Designing a minibinder against a Salinivibrio DUF4144 family protein

The target is a DUF4144 family protein from Salinivibrio: MTTYINYPALLIWQGDDELSYAPDSASLKVLSENLITEDDVLVDSQGVCWMSQDGGQYWQPSGQTMPLGQLVAHIQAHYAQLDQCCVGKMQFKDRAAAMASLAGGKYVPSGKE

The starting binder is: PLSREELIALRRAYRRRYFRFQERVEERAAKGEATPEQEREDREFRRELIQALAILSRLIRAA

Co-folded model of the target and the binder:
Amino acid sequence: MTTYINYPALLIWQGDDELSYAPDSASLKVLSENLITEDDVLVDSQGVCWMSQDGGQYWQPSGQTMPLGQLVAHIQAHYAQLDQCCVGKMQFKDRAAAMASLAGGKYVPSGKE
Amino acid sequence: PLSREELIALRRAYRRRYFRFQERVEERAAKGEATPEQEREDREFRRELIQALAILSRLIRAA
């Protein structure tokens, strides 16, 4: 198990379908600074789930790994709450490609990127 | 009192405003349009948004 977060990563805000995209550690710091609670989860490109007890200053592995299918379901829920069409047809080669679909905070269907 | 779901939706709205605000600050800085007065107002607005988000997170946890 790595001691480092494999980017890109996604923040899953507790109870919320909206996700936030972190392409690198600097972006994660900006997203998490002053906003992270112990109930929020970060999922990295290797599927490792991370949590923080100190507002995002230090992240610890939770001991869980998220399969690609479950990650895609989160991404589908994210775009469904934005009323994006065709979310059920989303397909991604790997976790990094799936996470990159949220780059810039907007969805582009994987076949039309 | 607001339901847990309503509190989550409200926190989502405030979080979106926080990120949109950060984008505006970055855009002004990139254009060289940030003034000392605007930077002071930005710091105050940021503080208020962070306080609101922290309160909402506590309420959600309690609900």

All structures and effects on binding described here are computed predictions, not measurements.

The binder's F19, on its first helix, rests against target L31 and L35, while its Q22 grazes target V30. Should F19Y+Q22M be avoided? Not necessarily; predicted binding is about the same, and the starting design remains the current lead. Y19 hydrogen-bonds to target S20 and the L31 backbone, and M22 settles against V30. Binder R11 loses its hydrogen bond to the target's Q14 backbone, so gains and losses may cancel.

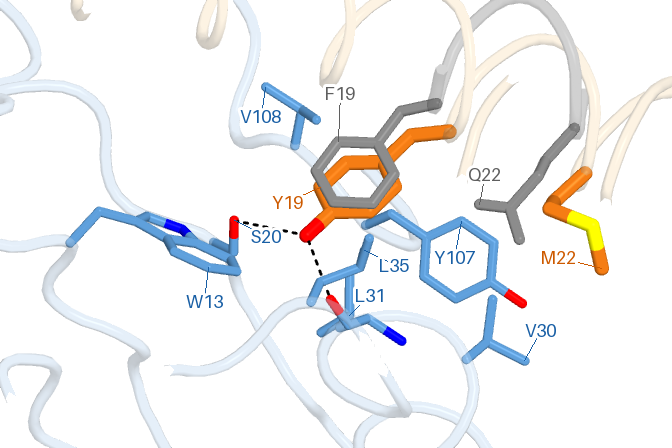
F19Y+Q22M near target S20, V30, L31 and L35, with old side chains in gray, new ones in orange and target residues in blue. In every panel, a dashed line is a polar contact in that particular model; the text goes by what most predictions agree on, which may be fewer bonds.

Also on the first helix, binder R16 forms a salt bridge with target E18 and a hydrogen bond with Q81. What is the call on R16H: keep, cut or indifferent? Keep; predicted binding improves, and this variant becomes the current lead. H16 lies against E18 and hydrogen-bonds to it, while binder Y18 gains a hydrogen bond to target N34. A compact polar side chain may let the helix sit more comfortably.

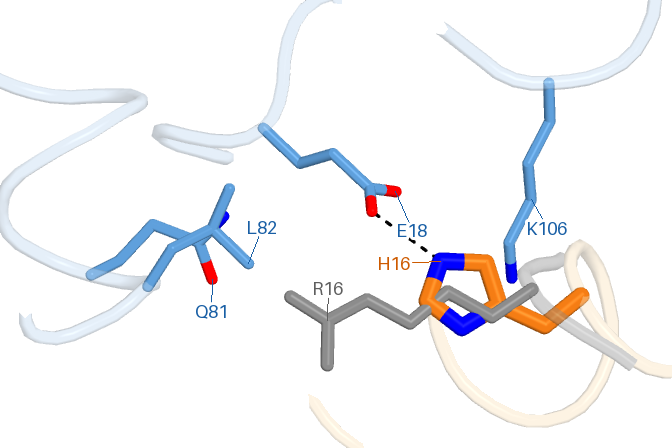
R16H with target E18, Q81, L82 and K106.

Binder R11 hydrogen-bonds to the backbone of target Q14, and L53, on the binder's second helix, touches target L35. Is R11E+L53Y predicted to give the better binder? No, it is predicted to be far worse. The variant cannot be placed reliably on the target. Glutamate may be repelled by the nearby acidic loop, or tyrosine may crowd the interface, but their effects cannot be separated.

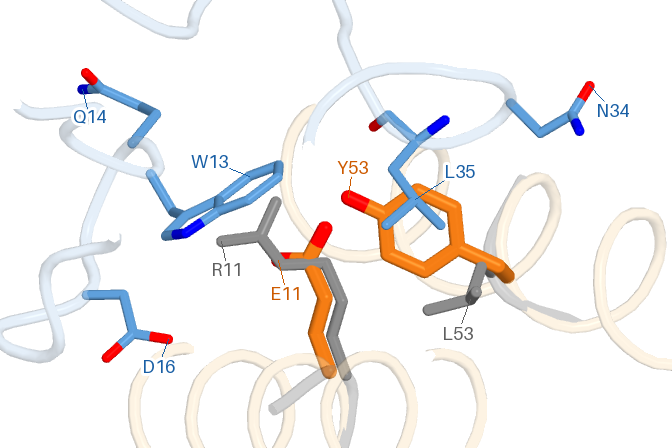
R11E+L53Y laid onto the earlier design's pose, beside target W13, Q14, D16 and L35.

Binder R20 has no lasting contact with the target, while I50, on the second helix, leans on target N34. Were the binder to carry R20V+I50L, how would it fare? Likely worse than the current lead. L50 touches both N34 and L35, but the hydrogen bond from binder Y18 to N34 disappears. That loss may matter, although this pair alone cannot show which change is responsible.

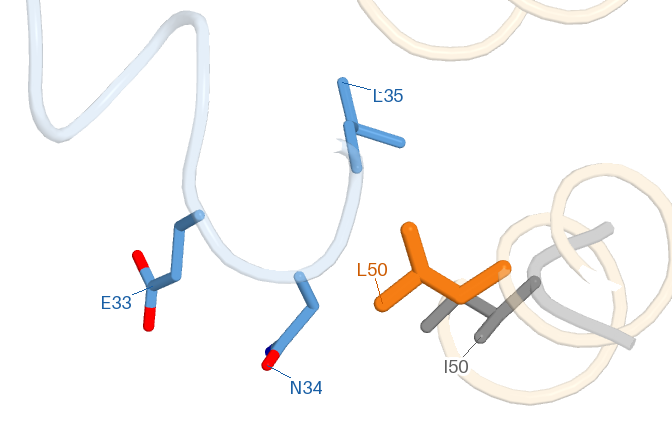
I50L with target E33, N34 and L35.

Binder F19 sits against target L31 and L35, and R24, further along the same helix, makes no consistent contact. Should F19Y+R24G be avoided? No, the pair boosts predicted binding, and both changes join the current lead. Y19 keeps both leucine contacts and adds a hydrogen bond to the L31 backbone, though binder L53 eases away from L35. The added bond is a plausible benefit, but F19Y brings no gain alongside Q22M, so neither change can take sole credit.

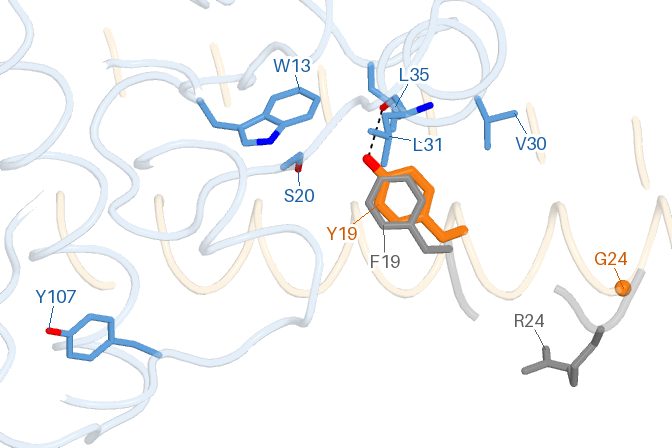
F19Y+R24G with target S20, V30, L31 and L35.

Early in the first helix, binder I8 covers target G15 and D16, while binder R12 forms a salt bridge with D16 and touches E18. Is I8K+R12K one to keep, cut or shrug at? Cut; predicted binding worsens sharply. K8 still touches G15 and K12 still touches E18, but neither engages D16, and binder R11 loses a salt bridge to target D40. Positive charge alone seems insufficient for this acidic loop; side-chain shape probably matters too.

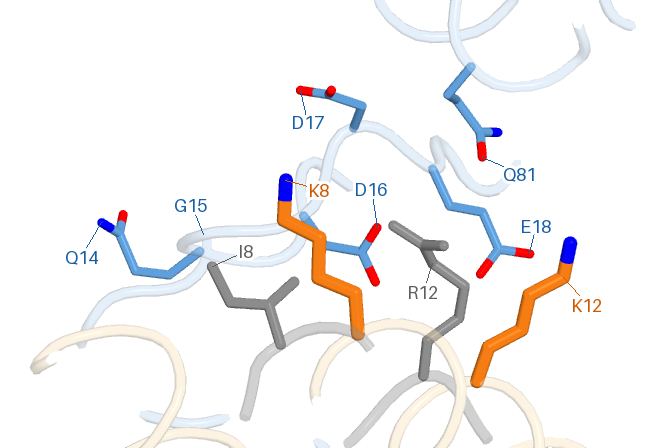
I8K+R12K with target G15, D16 and E18.

On the second helix, binder I50 meets target N34, and binder R61 forms salt bridges with target E38 and D39. Is the I50S+R61K variant predicted to bind better? No, far worse. S50 only brushes N34, K61 pairs with D39 alone, and binder R11 again parts from target D40. Serine may be too small to replace isoleucine's packing, though either change could contribute.

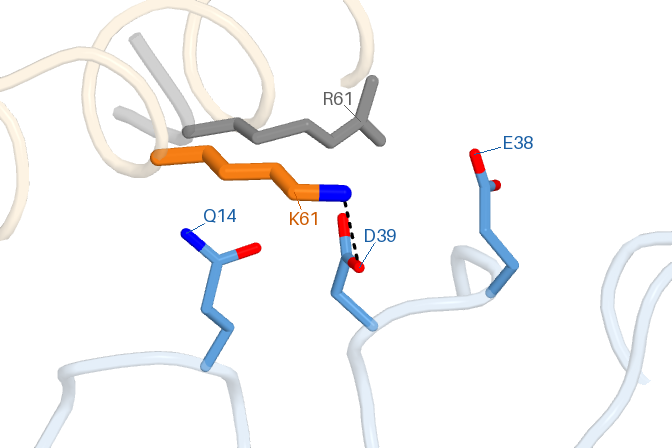
R61K with target Q14, E38 and D39.

In the current lead, R61 pairs with target E38 and D39. How would the binder fare with R61K alone? Likely on par with the current lead, which stays unchanged. K61 retains the D39 salt bridge, while the links to E38 and between binder R11 and target D40 go at little apparent cost. This points to I50S, alone or in combination, as the source of the previous drop.

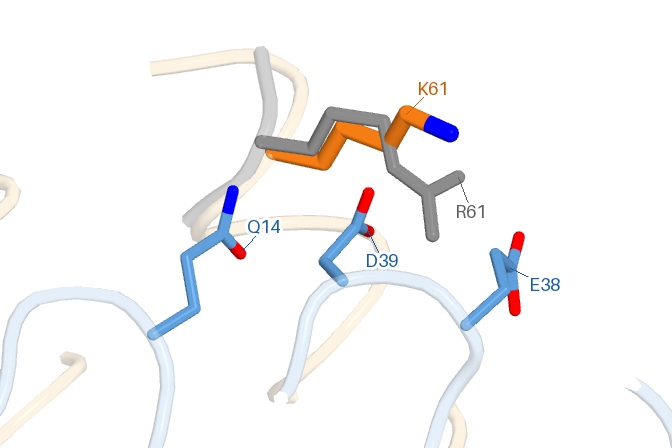
R61K beside target Q14, E38 and D39.

Binder R15, midway along the first helix, lies against target W13 and L35 and forms salt bridges with D16 and E18. Should R15E be avoided? Yes, predicted binding drops steeply. No dependable bound arrangement emerges. The change puts a negative charge beside two acidic target residues, probably turning attraction into repulsion.

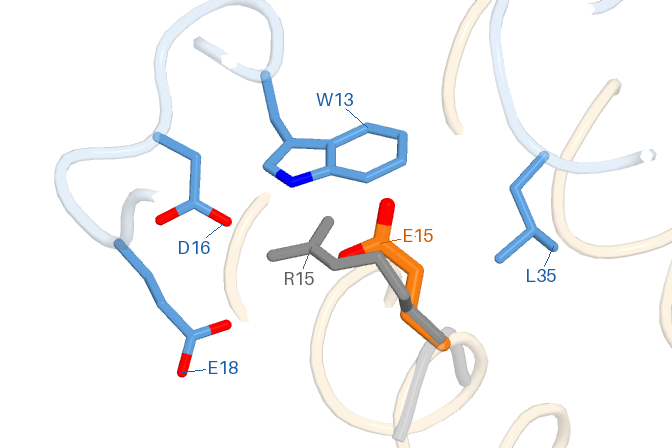
R15E laid onto the earlier design's pose, with target W13, D16, E18 and L35.

Binder R12 pairs with target D16 and rests on E18. What is the verdict on R12N: keep, cut or indifferent? Cut; modelled binding is much worse. N12 touches D16 and hydrogen-bonds to the target's Q14 backbone, and the binder shifts. Its I8 leaves target G15 and D16, and its Y18 lets go of target N34. A new salt bridge from binder R4 to target D39 does not compensate, suggesting that R12 helps hold the helix in register.

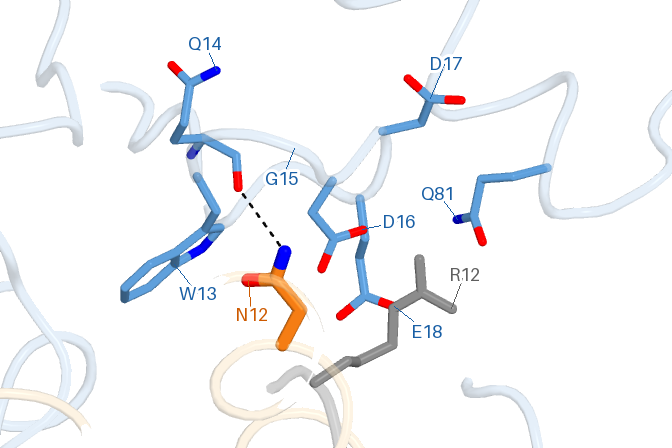
R12N with target Q14, G15, D16 and E18.

Binder R15 has nonpolar contacts with target W13 and L35 as well as its salt bridges. Is R15I predicted to make a better binder? No, a far worse one, with no trustworthy placement on the target. Isoleucine offers a hydrophobic surface, but it lacks the reach and charge that presumably secure target D16 and E18.

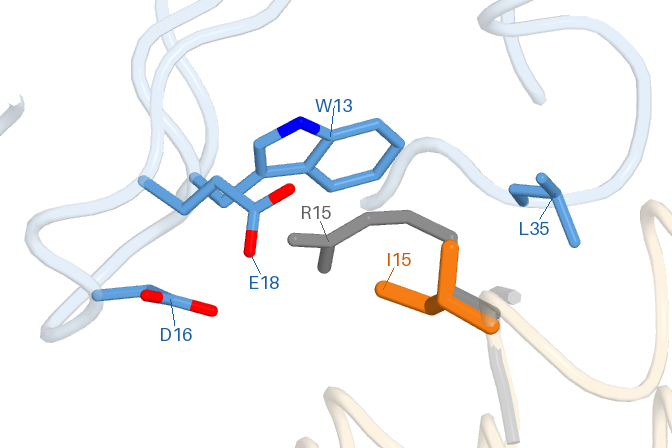
R15I with target W13, D16, E18 and L35.

Near the binder's C-terminus, R61 bridges to target E38 and D39. Were it changed by R61Q, how would the binder fare? Likely worse than the current lead. Q61 only skims target Q14 and D39. Neutral glutamine cannot form the salt bridges, although that alone does not establish the cause.

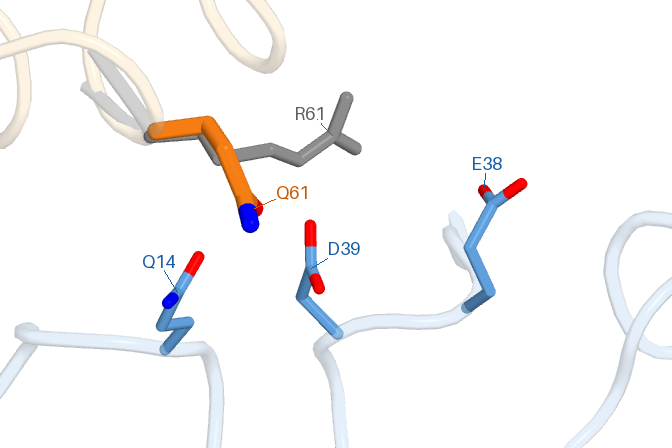
R61Q with target Q14, E38 and D39.

R61A puts a methyl group in place of the same side chain that reaches target E38 and D39. Should it be avoided? Not necessarily; it is predicted to be neutral, and the current lead keeps R61. A61 hardly meets target Q14 and D39, while binder R11 gains contact with target W13. The salt bridges at position 61 therefore look dispensable, and the contacts do not clearly explain why glutamine does worse than alanine.

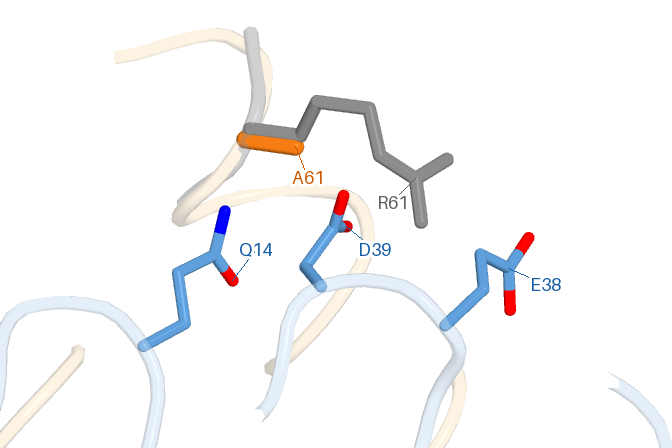
R61A with target Q14, E38 and D39.

Binder R15 engages target W13, L35, D16 and E18, while binder R61 engages target E38 and D39. Keep, cut or indifferent on R15H+R61Y? Cut; computed binding falls a long way, and the bound position becomes uncertain. The other changes at position 15 make the shorter, mostly uncharged histidine the likelier cause, but R61Y is not tested alone.

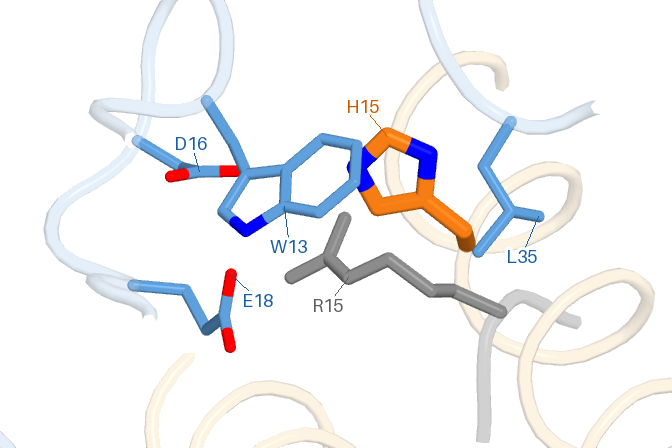
R15H with target W13, D16, E18 and L35.

Binder H16 touches target E18 and hydrogen-bonds to it. Is the H16D variant predicted to be the better binder? No, it is predicted to be worse. The new aspartate finds no stable partner, although binder R12 gains a salt bridge to target E18 and a hydrogen bond to Q81. Losing histidine's hydrogen bond and placing a like charge near E18 could both contribute.

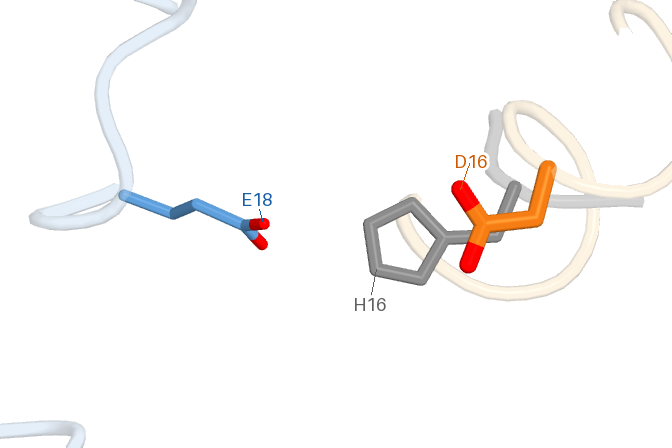
H16D with target E18.

Binder I50 rests on target N34. With I50L as its only change, how would the binder compare? Likely worse than the current lead. L50 still touches N34, but binder Y18 loses its hydrogen bond to that residue, just as in R20V+I50L. Isoleucine branches closer to the backbone than leucine, and that shape may help keep N34 aligned with Y18.

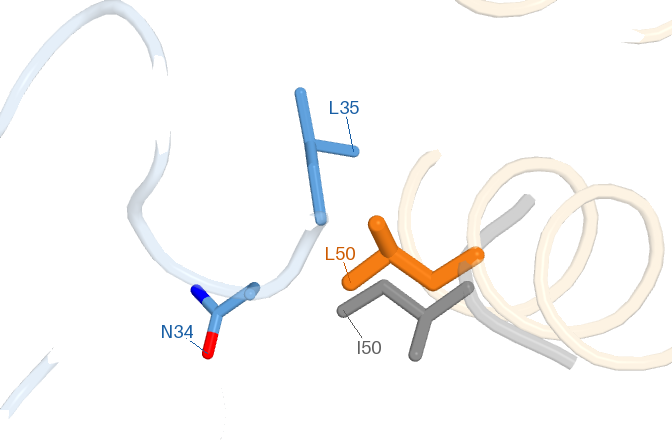
I50L with target N34 and L35.

In the current lead, L53 makes only glancing contact with target L35. Should L53H be avoided? No, it strengthens predicted binding and is carried into the current lead. H53 fits against both W13 and L35 of the target. Binder R12 also gains a salt bridge to target E18, while binder R11 loses its bridge to D40. The flat histidine ring probably fills the space beside tryptophan better than leucine does.

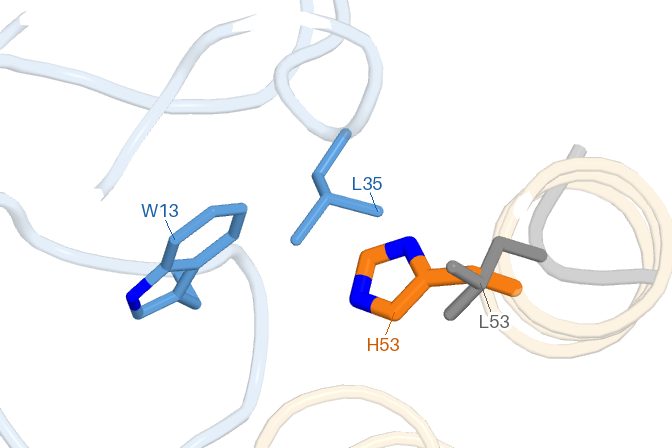
L53H with target W13 and L35.

Next along the second helix, binder A54 has no persistent target contact. What is the call on A54H: keep, cut or indifferent? Indifferent; predicted binding is flat, so A54 stays. H54 hydrogen-bonds to the backbone of target N34, but binder R12 loses its salt bridge to target E18, which may offset the gain.

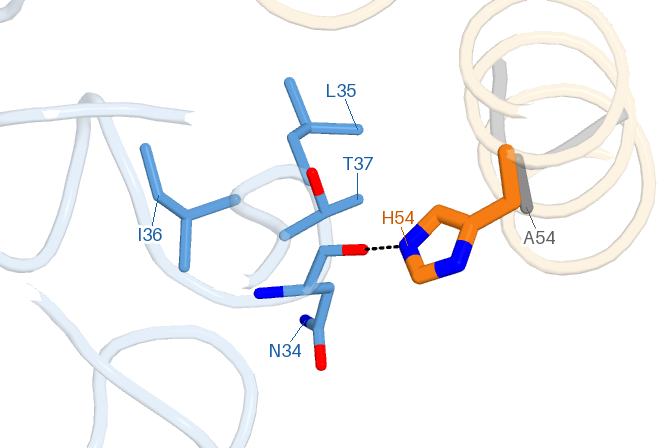
A54H with target N34, L35, I36 and T37.

The best design overall carries R16H+F19Y+R24G+L53H and is predicted to bind far better than the start, with a confidently modelled interface. Its sequence is: PLSREELIALRRAYRHRYYRFQEGVEERAAKGEATPEQEREDREFRRELIQAHAILSRLIRAA

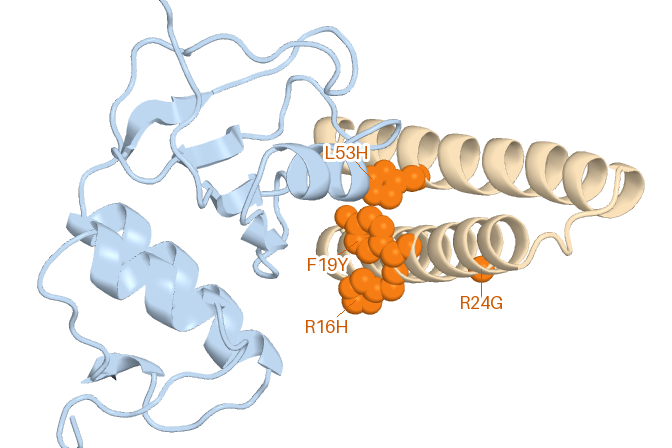
The final complex, with the target in pale blue, the binder in pale orange and side chains that differ from the start as orange spheres.

The predictions favor a binder that meets the target's acidic loop around D16 and E18 with arginines at positions 12 and 15. Every variant replacing either is predicted to be far worse, probably because arginine supplies reach and packing along with charge. Around them, binder I8 covers target G15 and D16, and binder R11 bonds to the Q14 backbone, though neither is tested alone. At binder position 16, histidine is favored over arginine or aspartate as a partner for E18.

Against target W13, L31 and L35, the favored design presents rings: Y18, Y19 and H53, with Y19 showing a gain only together with R24G. Beside target N34, the predictions prefer isoleucine at binder position 50, with the Y18 hydrogen bond intact. Position 61 is more forgiving, accepting lysine or alanine, though not glutamine. Above all, the predictions argue against acidic side chains facing the acidic loop, against replacing the two central arginines, and against assuming that a similar side chain, such as leucine for isoleucine, will do the same job.